Client: The target is a bacterial DUF2007 domain-containing protein.

Its sequence: MRKGSRERWVLLYSAADAMEGNIVLNLLREAGVHAMPRPQGHIYVQWTSPVDILVPQEEMERAQQVLNEAKEAAEPKEGDNGHYGE

The starting minibinder: SRRKKIIKLIYEILEVYRKIRRAIEDEMREVIERDPDGEEEIRELERLLEEVQEFFQSIDDSLFEELRQ

Consultant: Every structure and binding effect we discuss is computed, not measured.

Client: What about Leu14Phe/Leu67Tyr? Binder Leu14, in helix 1, rests against target Glu20 and Ile23, while Leu67, in helix 2, meets target Glu30.

Consultant: Predicted binding is reduced. Phe14 additionally reaches target Tyr13 and Val24, and Tyr67 stays on Glu30, but binder Arg3 loses its hydrogen bond to that glutamate's backbone. The larger rings may fit less well, though neither can be blamed individually.

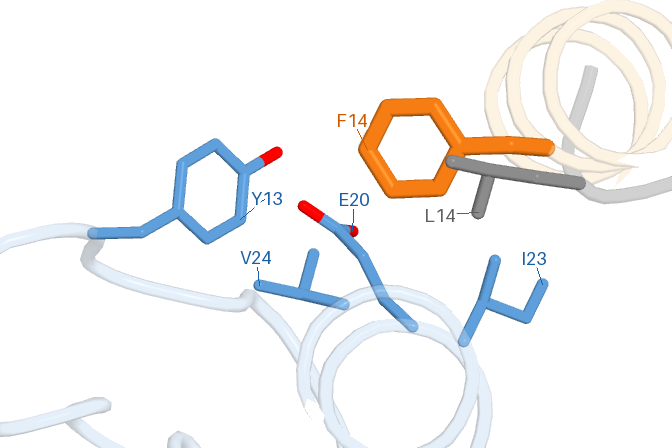
Leu14Phe is shown with the old side chain gray, the new one orange, and target Tyr13, Glu20, Ile23 and Val24 blue. These views use one predicted model apiece and draw its polar contacts as dashes; the text follows the consensus of the predictions, so the two can differ.

Client: And Glu46Trp? This helix 2 glutamate lies against target Trp47.

Consultant: The mutation is predicted to be neutral. The tryptophan touches target Gln46 as well as Trp47, but covering more of this loop here apparently brings no net benefit.

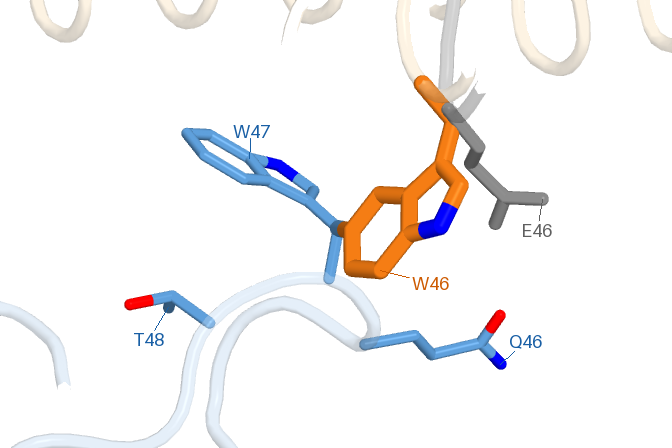
Glu46Trp appears with target Gln46, Trp47 and Thr48.

Client: Binder Phe64, in helix 2, covers target Asn26, Leu27 and Glu30. How does Phe64Arg fare?

Consultant: Predicted affinity decreases. Arginine retains only the Asn26 contact and forms no salt bridge with Glu30. A flexible, charged chain is probably a poor substitute for a ring against Leu27.

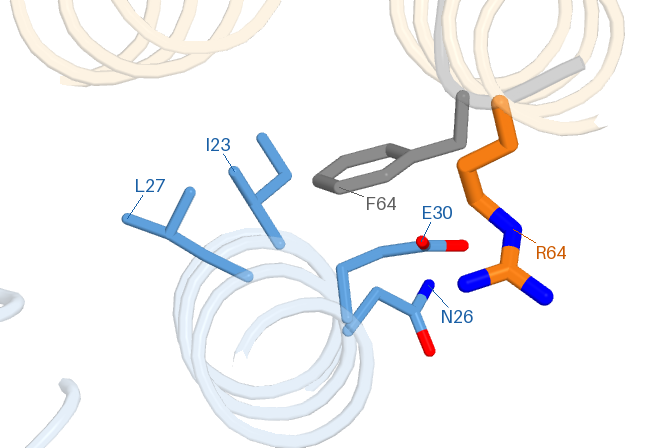
Phe64Arg is drawn beside target Ile23, Asn26, Leu27 and Glu30.

Client: What happens with Lys8Leu/Leu49Ile? Lys8, in helix 1, contacts target Ala73 and Ala74, and Leu49, in helix 2, just grazes target Trp47.

Consultant: This candidate scores below the starting design. Leu8 keeps both alanine contacts, Ile49 settles against Trp47, and binder Glu25 and Gln53 also engage that tryptophan. These contacts do not explain the decline.

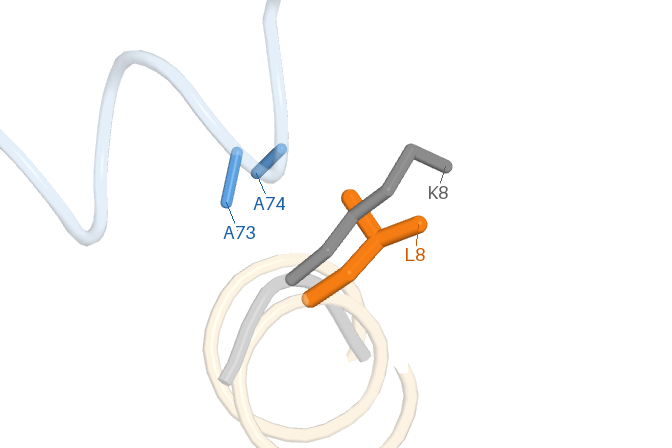
Lys8Leu is shown with target Ala73 and Ala74.

Client: How about Leu14Arg, replacing the leucine against target Glu20 and Ile23?

Consultant: It is predicted to be deleterious. Arginine keeps those contacts and adds salt bridges to target Asp17 and Glu20, while packing shifts along helix 1. The bridges may not repay the cost of stripping water from a charge at a site suited to leucine.

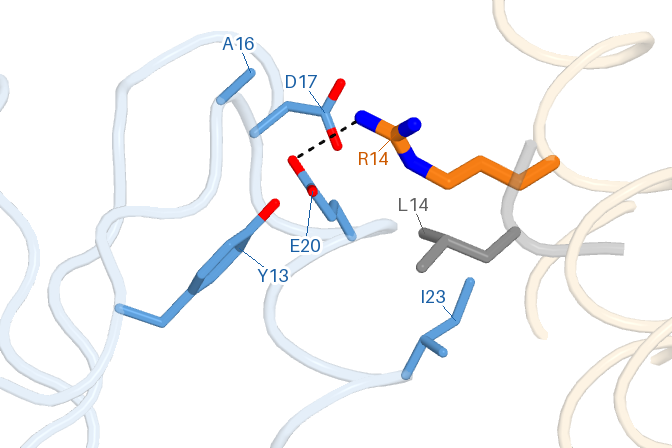
Leu14Arg appears among target Tyr13, Ala16, Asp17, Glu20 and Ile23.

Client: And Phe64Trp, at the ring over target Asn26, Leu27 and Glu30?

Consultant: Predicted binding is essentially unchanged. Tryptophan preserves those contacts, although binder Asp60 loses its hold on target Ile23 and Asn26. Unlike arginine, another aromatic residue seems able to do this job.

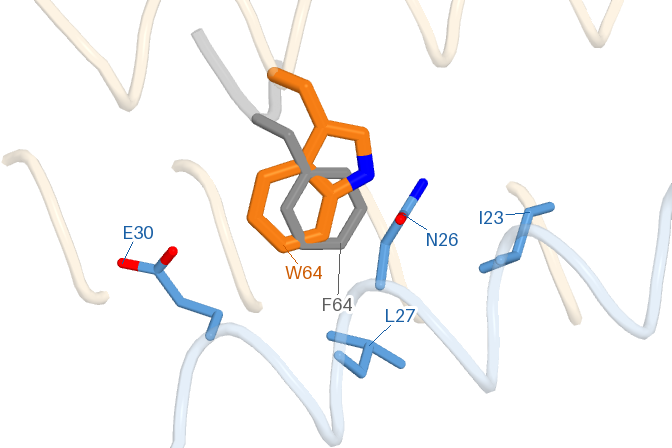
Phe64Trp is drawn with target Ile23, Asn26, Leu27 and Glu30.

Client: What does Lys8Arg do, where the lysine meets target Ala73 and Ala74?

Consultant: Predicted binding is improved, making this candidate the incumbent, the design later mutations build on. Arg8 touches only Ala74, while binder Lys4 and Ile7 pick up Ala73, and binder Ile10 moves from target Leu27 to Ile23. The benefit may come from helix 1 seating differently, since arginine itself gains no partner.

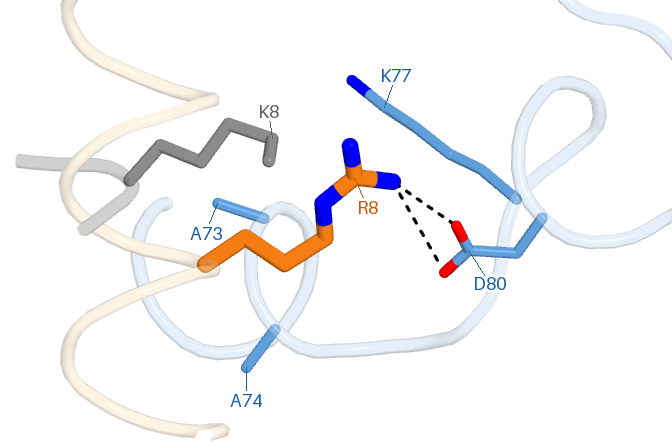
Lys8Arg is shown near target Ala73, Ala74, Lys77 and Asp80.

Client: Consider Ile10Tyr/Arg21Tyr in helix 1. Ile10 touches target Ile23, and Arg21 forms a salt bridge with target Asp17.

Consultant: That candidate scores far below the incumbent. No reliable binding arrangement emerges, so its contacts are unknown. Crowding at position 10 or loss of the charge pair could be responsible.

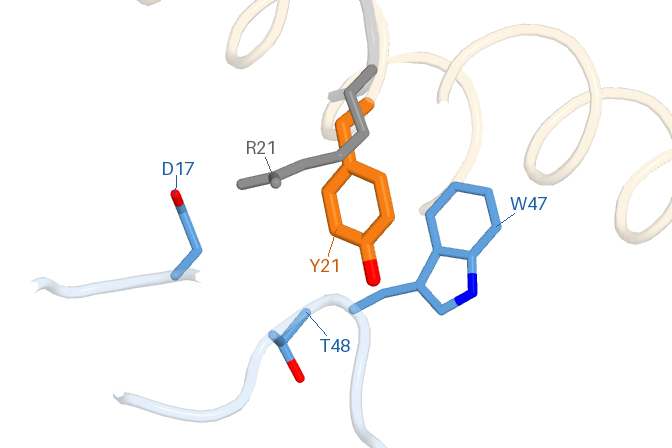
Arg21Tyr appears with target Asp17, Trp47 and Thr48.

Client: What about Arg18Asn/Gln57Leu? Arg18, in helix 1, forms salt bridges with target Asp17 and Glu20, while Gln57, in helix 2, touches target Met19.

Consultant: The pair is predicted to destabilize the complex. Leu57 contacts target Met19 and Asn22, but Asn18 has no lasting partner. Removing a positive charge from this acidic patch is the likely cause, though the mutations are not separated.

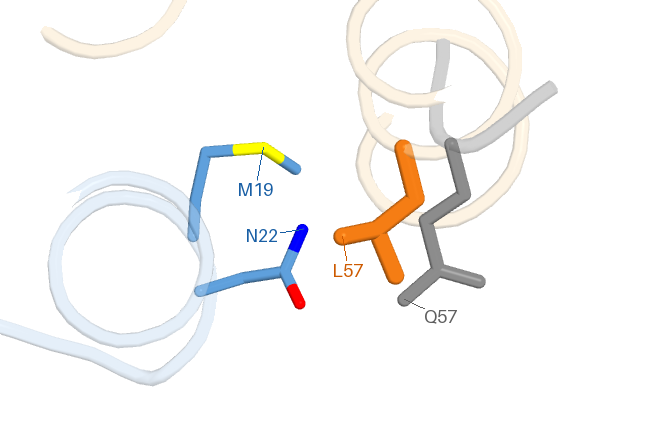
Gln57Leu is drawn beside target Met19 and Asn22.

Client: And Tyr17Trp/Gln53Gly? Both old residues lean on target Met19, from helices 1 and 2 respectively.

Consultant: Predicted affinity increases, and both mutations join Lys8Arg in the incumbent. Trp17 spans target Asp17, Met19, Trp47 and Thr48, while Gly53 only brushes Met19 and Trp47. Binder Arg21 trades its Asp17 salt bridge for a hydrogen bond to the Thr48 backbone. Binder Glu25 hydrogen-bonds to target Tyr44, and binder Glu46 meets target Val45. Glycine may leave room for the larger ring and the target loop, but the credit belongs to the pair.

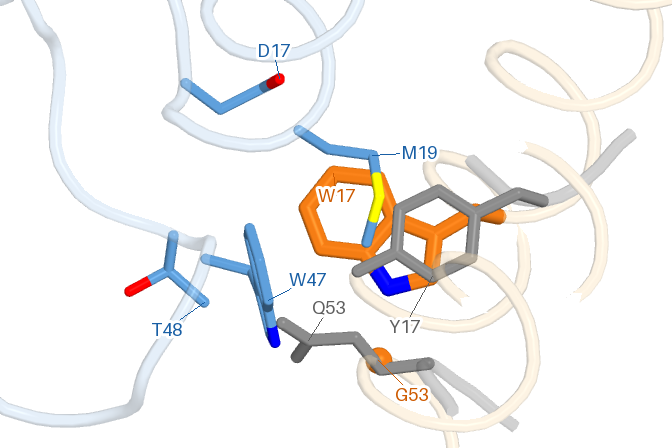
Tyr17Trp/Gln53Gly is shown with target Asp17, Met19, Trp47 and Thr48.

Client: How does Trp17Asp fare, replacing that ring against target Asp17, Met19, Trp47 and Thr48?

Consultant: Predicted binding is reduced. The aspartate keeps only Met19, and the binder's hydrogen bonds to target Thr48 and Tyr44 disappear. It is probably too short to reach the loop, and target Asp17 may repel it.

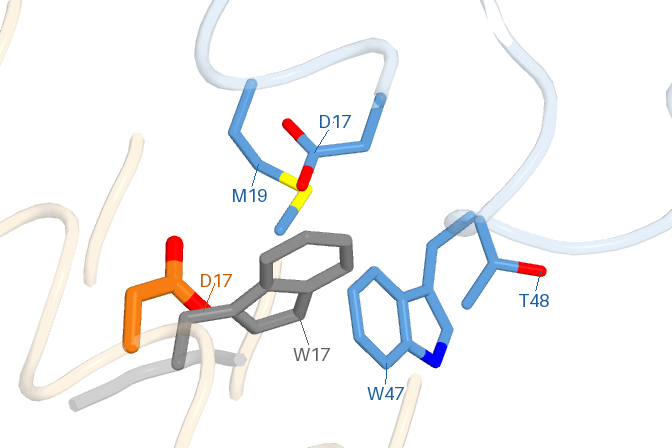
Trp17Asp appears beside target Asp17, Met19, Trp47 and Thr48.

Client: What of Glu15Asp? This helix 1 glutamate has no persistent contact with the target.

Consultant: It scores about level with the incumbent. Aspartate finds no partner either, which is presumably why shortening the side chain matters little.

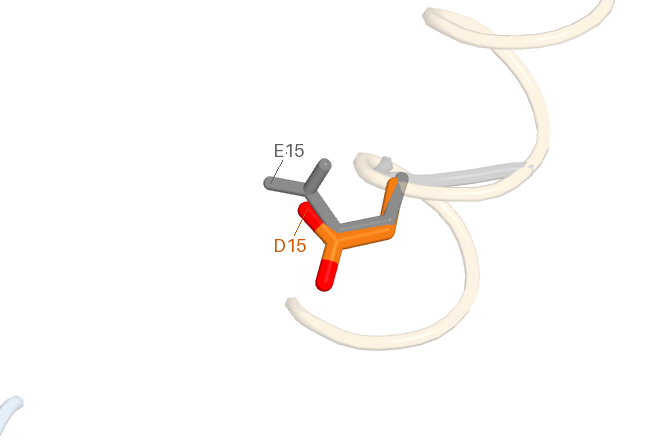
Glu15Asp is shown with no target residue near enough to draw.

Client: Binder Asp60, in helix 2, sits against target Ile23. What does Asp60Ile do?

Consultant: It is predicted to be neutral. Isoleucine touches target Met19 as well as Ile23, but binder Phe56 leaves Met19 and binder Arg68 loses its salt bridge to target Glu30. The gains and losses may cancel.

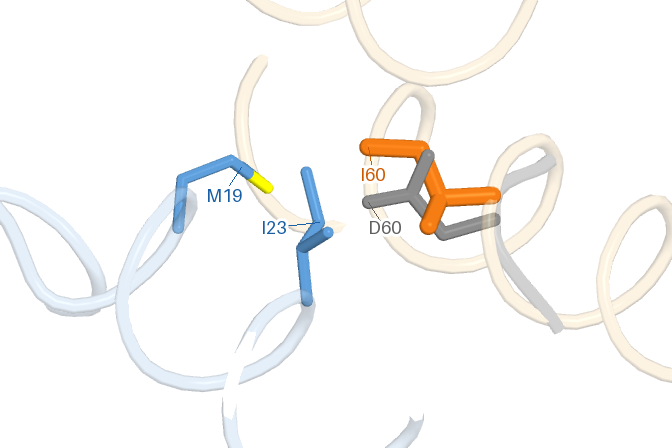
Asp60Ile is drawn with target Met19 and Ile23.

Client: And Gln57Ala/Asp60Ile? In the incumbent, Gln57 hydrogen-bonds to target Asn22 and touches target Trp47, with Asp60 still on Ile23.

Consultant: Predicted affinity stays about the same. Ala57 contacts target Met19 and Trp47, and Ile60 again contacts Met19 and Ile23. Binder Asp61 takes over hydrogen bonding to Asn22, perhaps compensating for the missing glutamine.

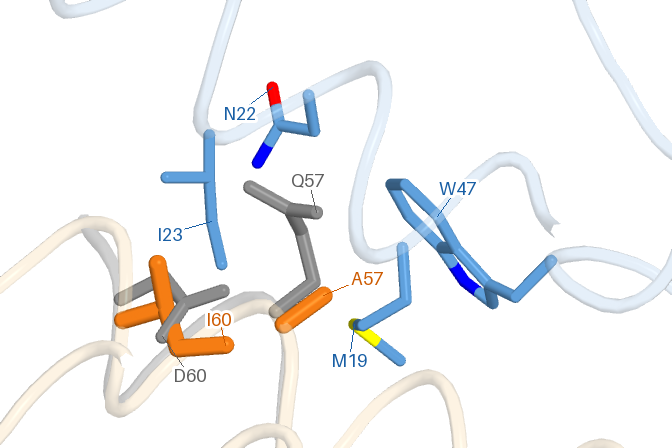
Gln57Ala/Asp60Ile appears with target Met19, Asn22, Ile23 and Trp47.

Client: Binder Phe64 now rests on target Ile23, Asn26 and Leu27. What about Phe64His?

Consultant: Predicted binding is effectively unchanged. Histidine keeps the same partners, though binder Tyr11 loses Leu27. Together with the tryptophan and arginine results, this suggests that having a ring matters more than its exact size.

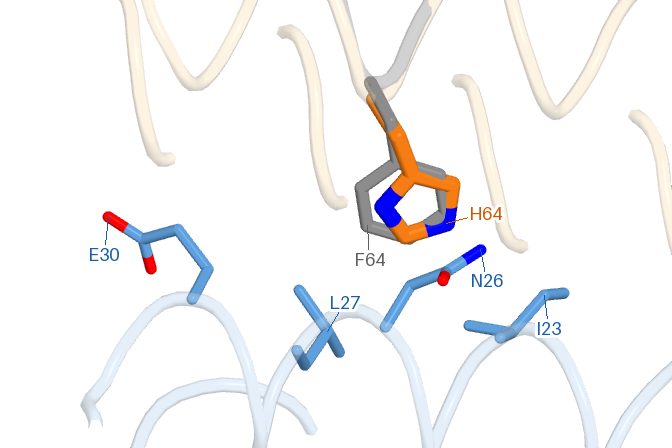
Phe64His is shown beside target Ile23, Asn26, Leu27 and Glu30.

Client: How about Lys4Ile/Asp60Phe? Lys4, early in helix 1, touches target Ala73, and Asp60 touches target Ile23.

Consultant: The combination is predicted to be neutral. Ile4 stays on Ala73 and Phe60 adds target Met19, but binder Phe56 loses Met19 and binder Trp17 loses target Thr48. A hydrophobic residue at position 60 again seems merely to redistribute the packing.

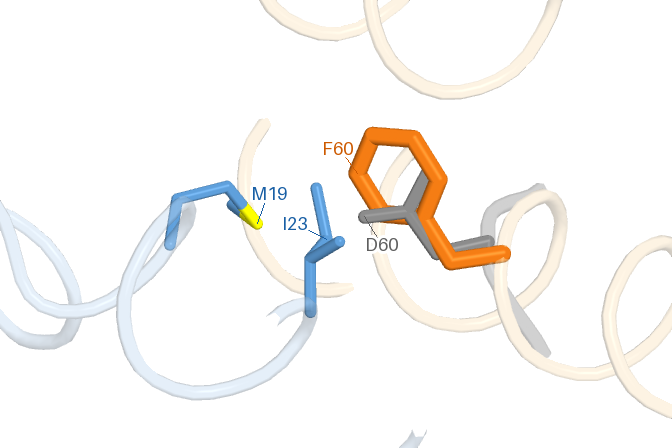
Asp60Phe is drawn with target Met19 and Ile23.

Client: Which design is best overall?

Consultant: The one carrying Lys8Arg/Tyr17Trp/Gln53Gly, which scores far above the start and has a confidently predicted interface.

Its sequence: SRRKKIIRLIYEILEVWRKIRRAIEDEMREVIERDPDGEEEIRELERLLEEVGEFFQSIDDSLFEELRQ

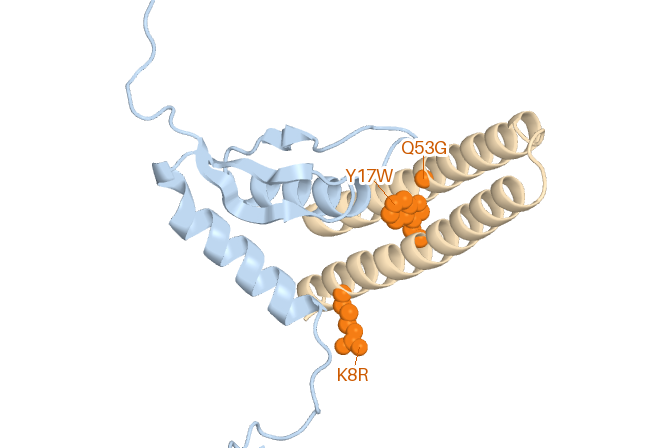
The final complex shows the target in pale blue and the binder in pale orange, with Lys8Arg/Tyr17Trp/Gln53Gly marked by orange spheres.

Client: So what does this target want from a binder?

Consultant: The predictions favor a largely hydrophobic face over target Met19, Ile23 and Leu27, supplied by binder Ile7, Ile10, Tyr11, Leu14, Phe56 and a ring at position 64, where phenylalanine, tryptophan and histidine all serve. They favor tryptophan at 17 together with glycine at 53, engaging the target loop from Tyr44 to Thr48. Arginine is preferred at 8, beside target Ala74, and appears worth keeping at 18, opposite target Asp17 and Glu20.

They disfavor arginine at binder positions 14 and 64 and aspartate at 17. Among pairs, they count against Leu14Phe/Leu67Tyr, Lys8Leu/Leu49Ile, Arg18Asn/Gln57Leu and especially Ile10Tyr/Arg21Tyr. More hydrophobic side chains at 4, 46 or 60 bring no predicted gain in these candidates, so an added contact is not enough reason to keep a mutation.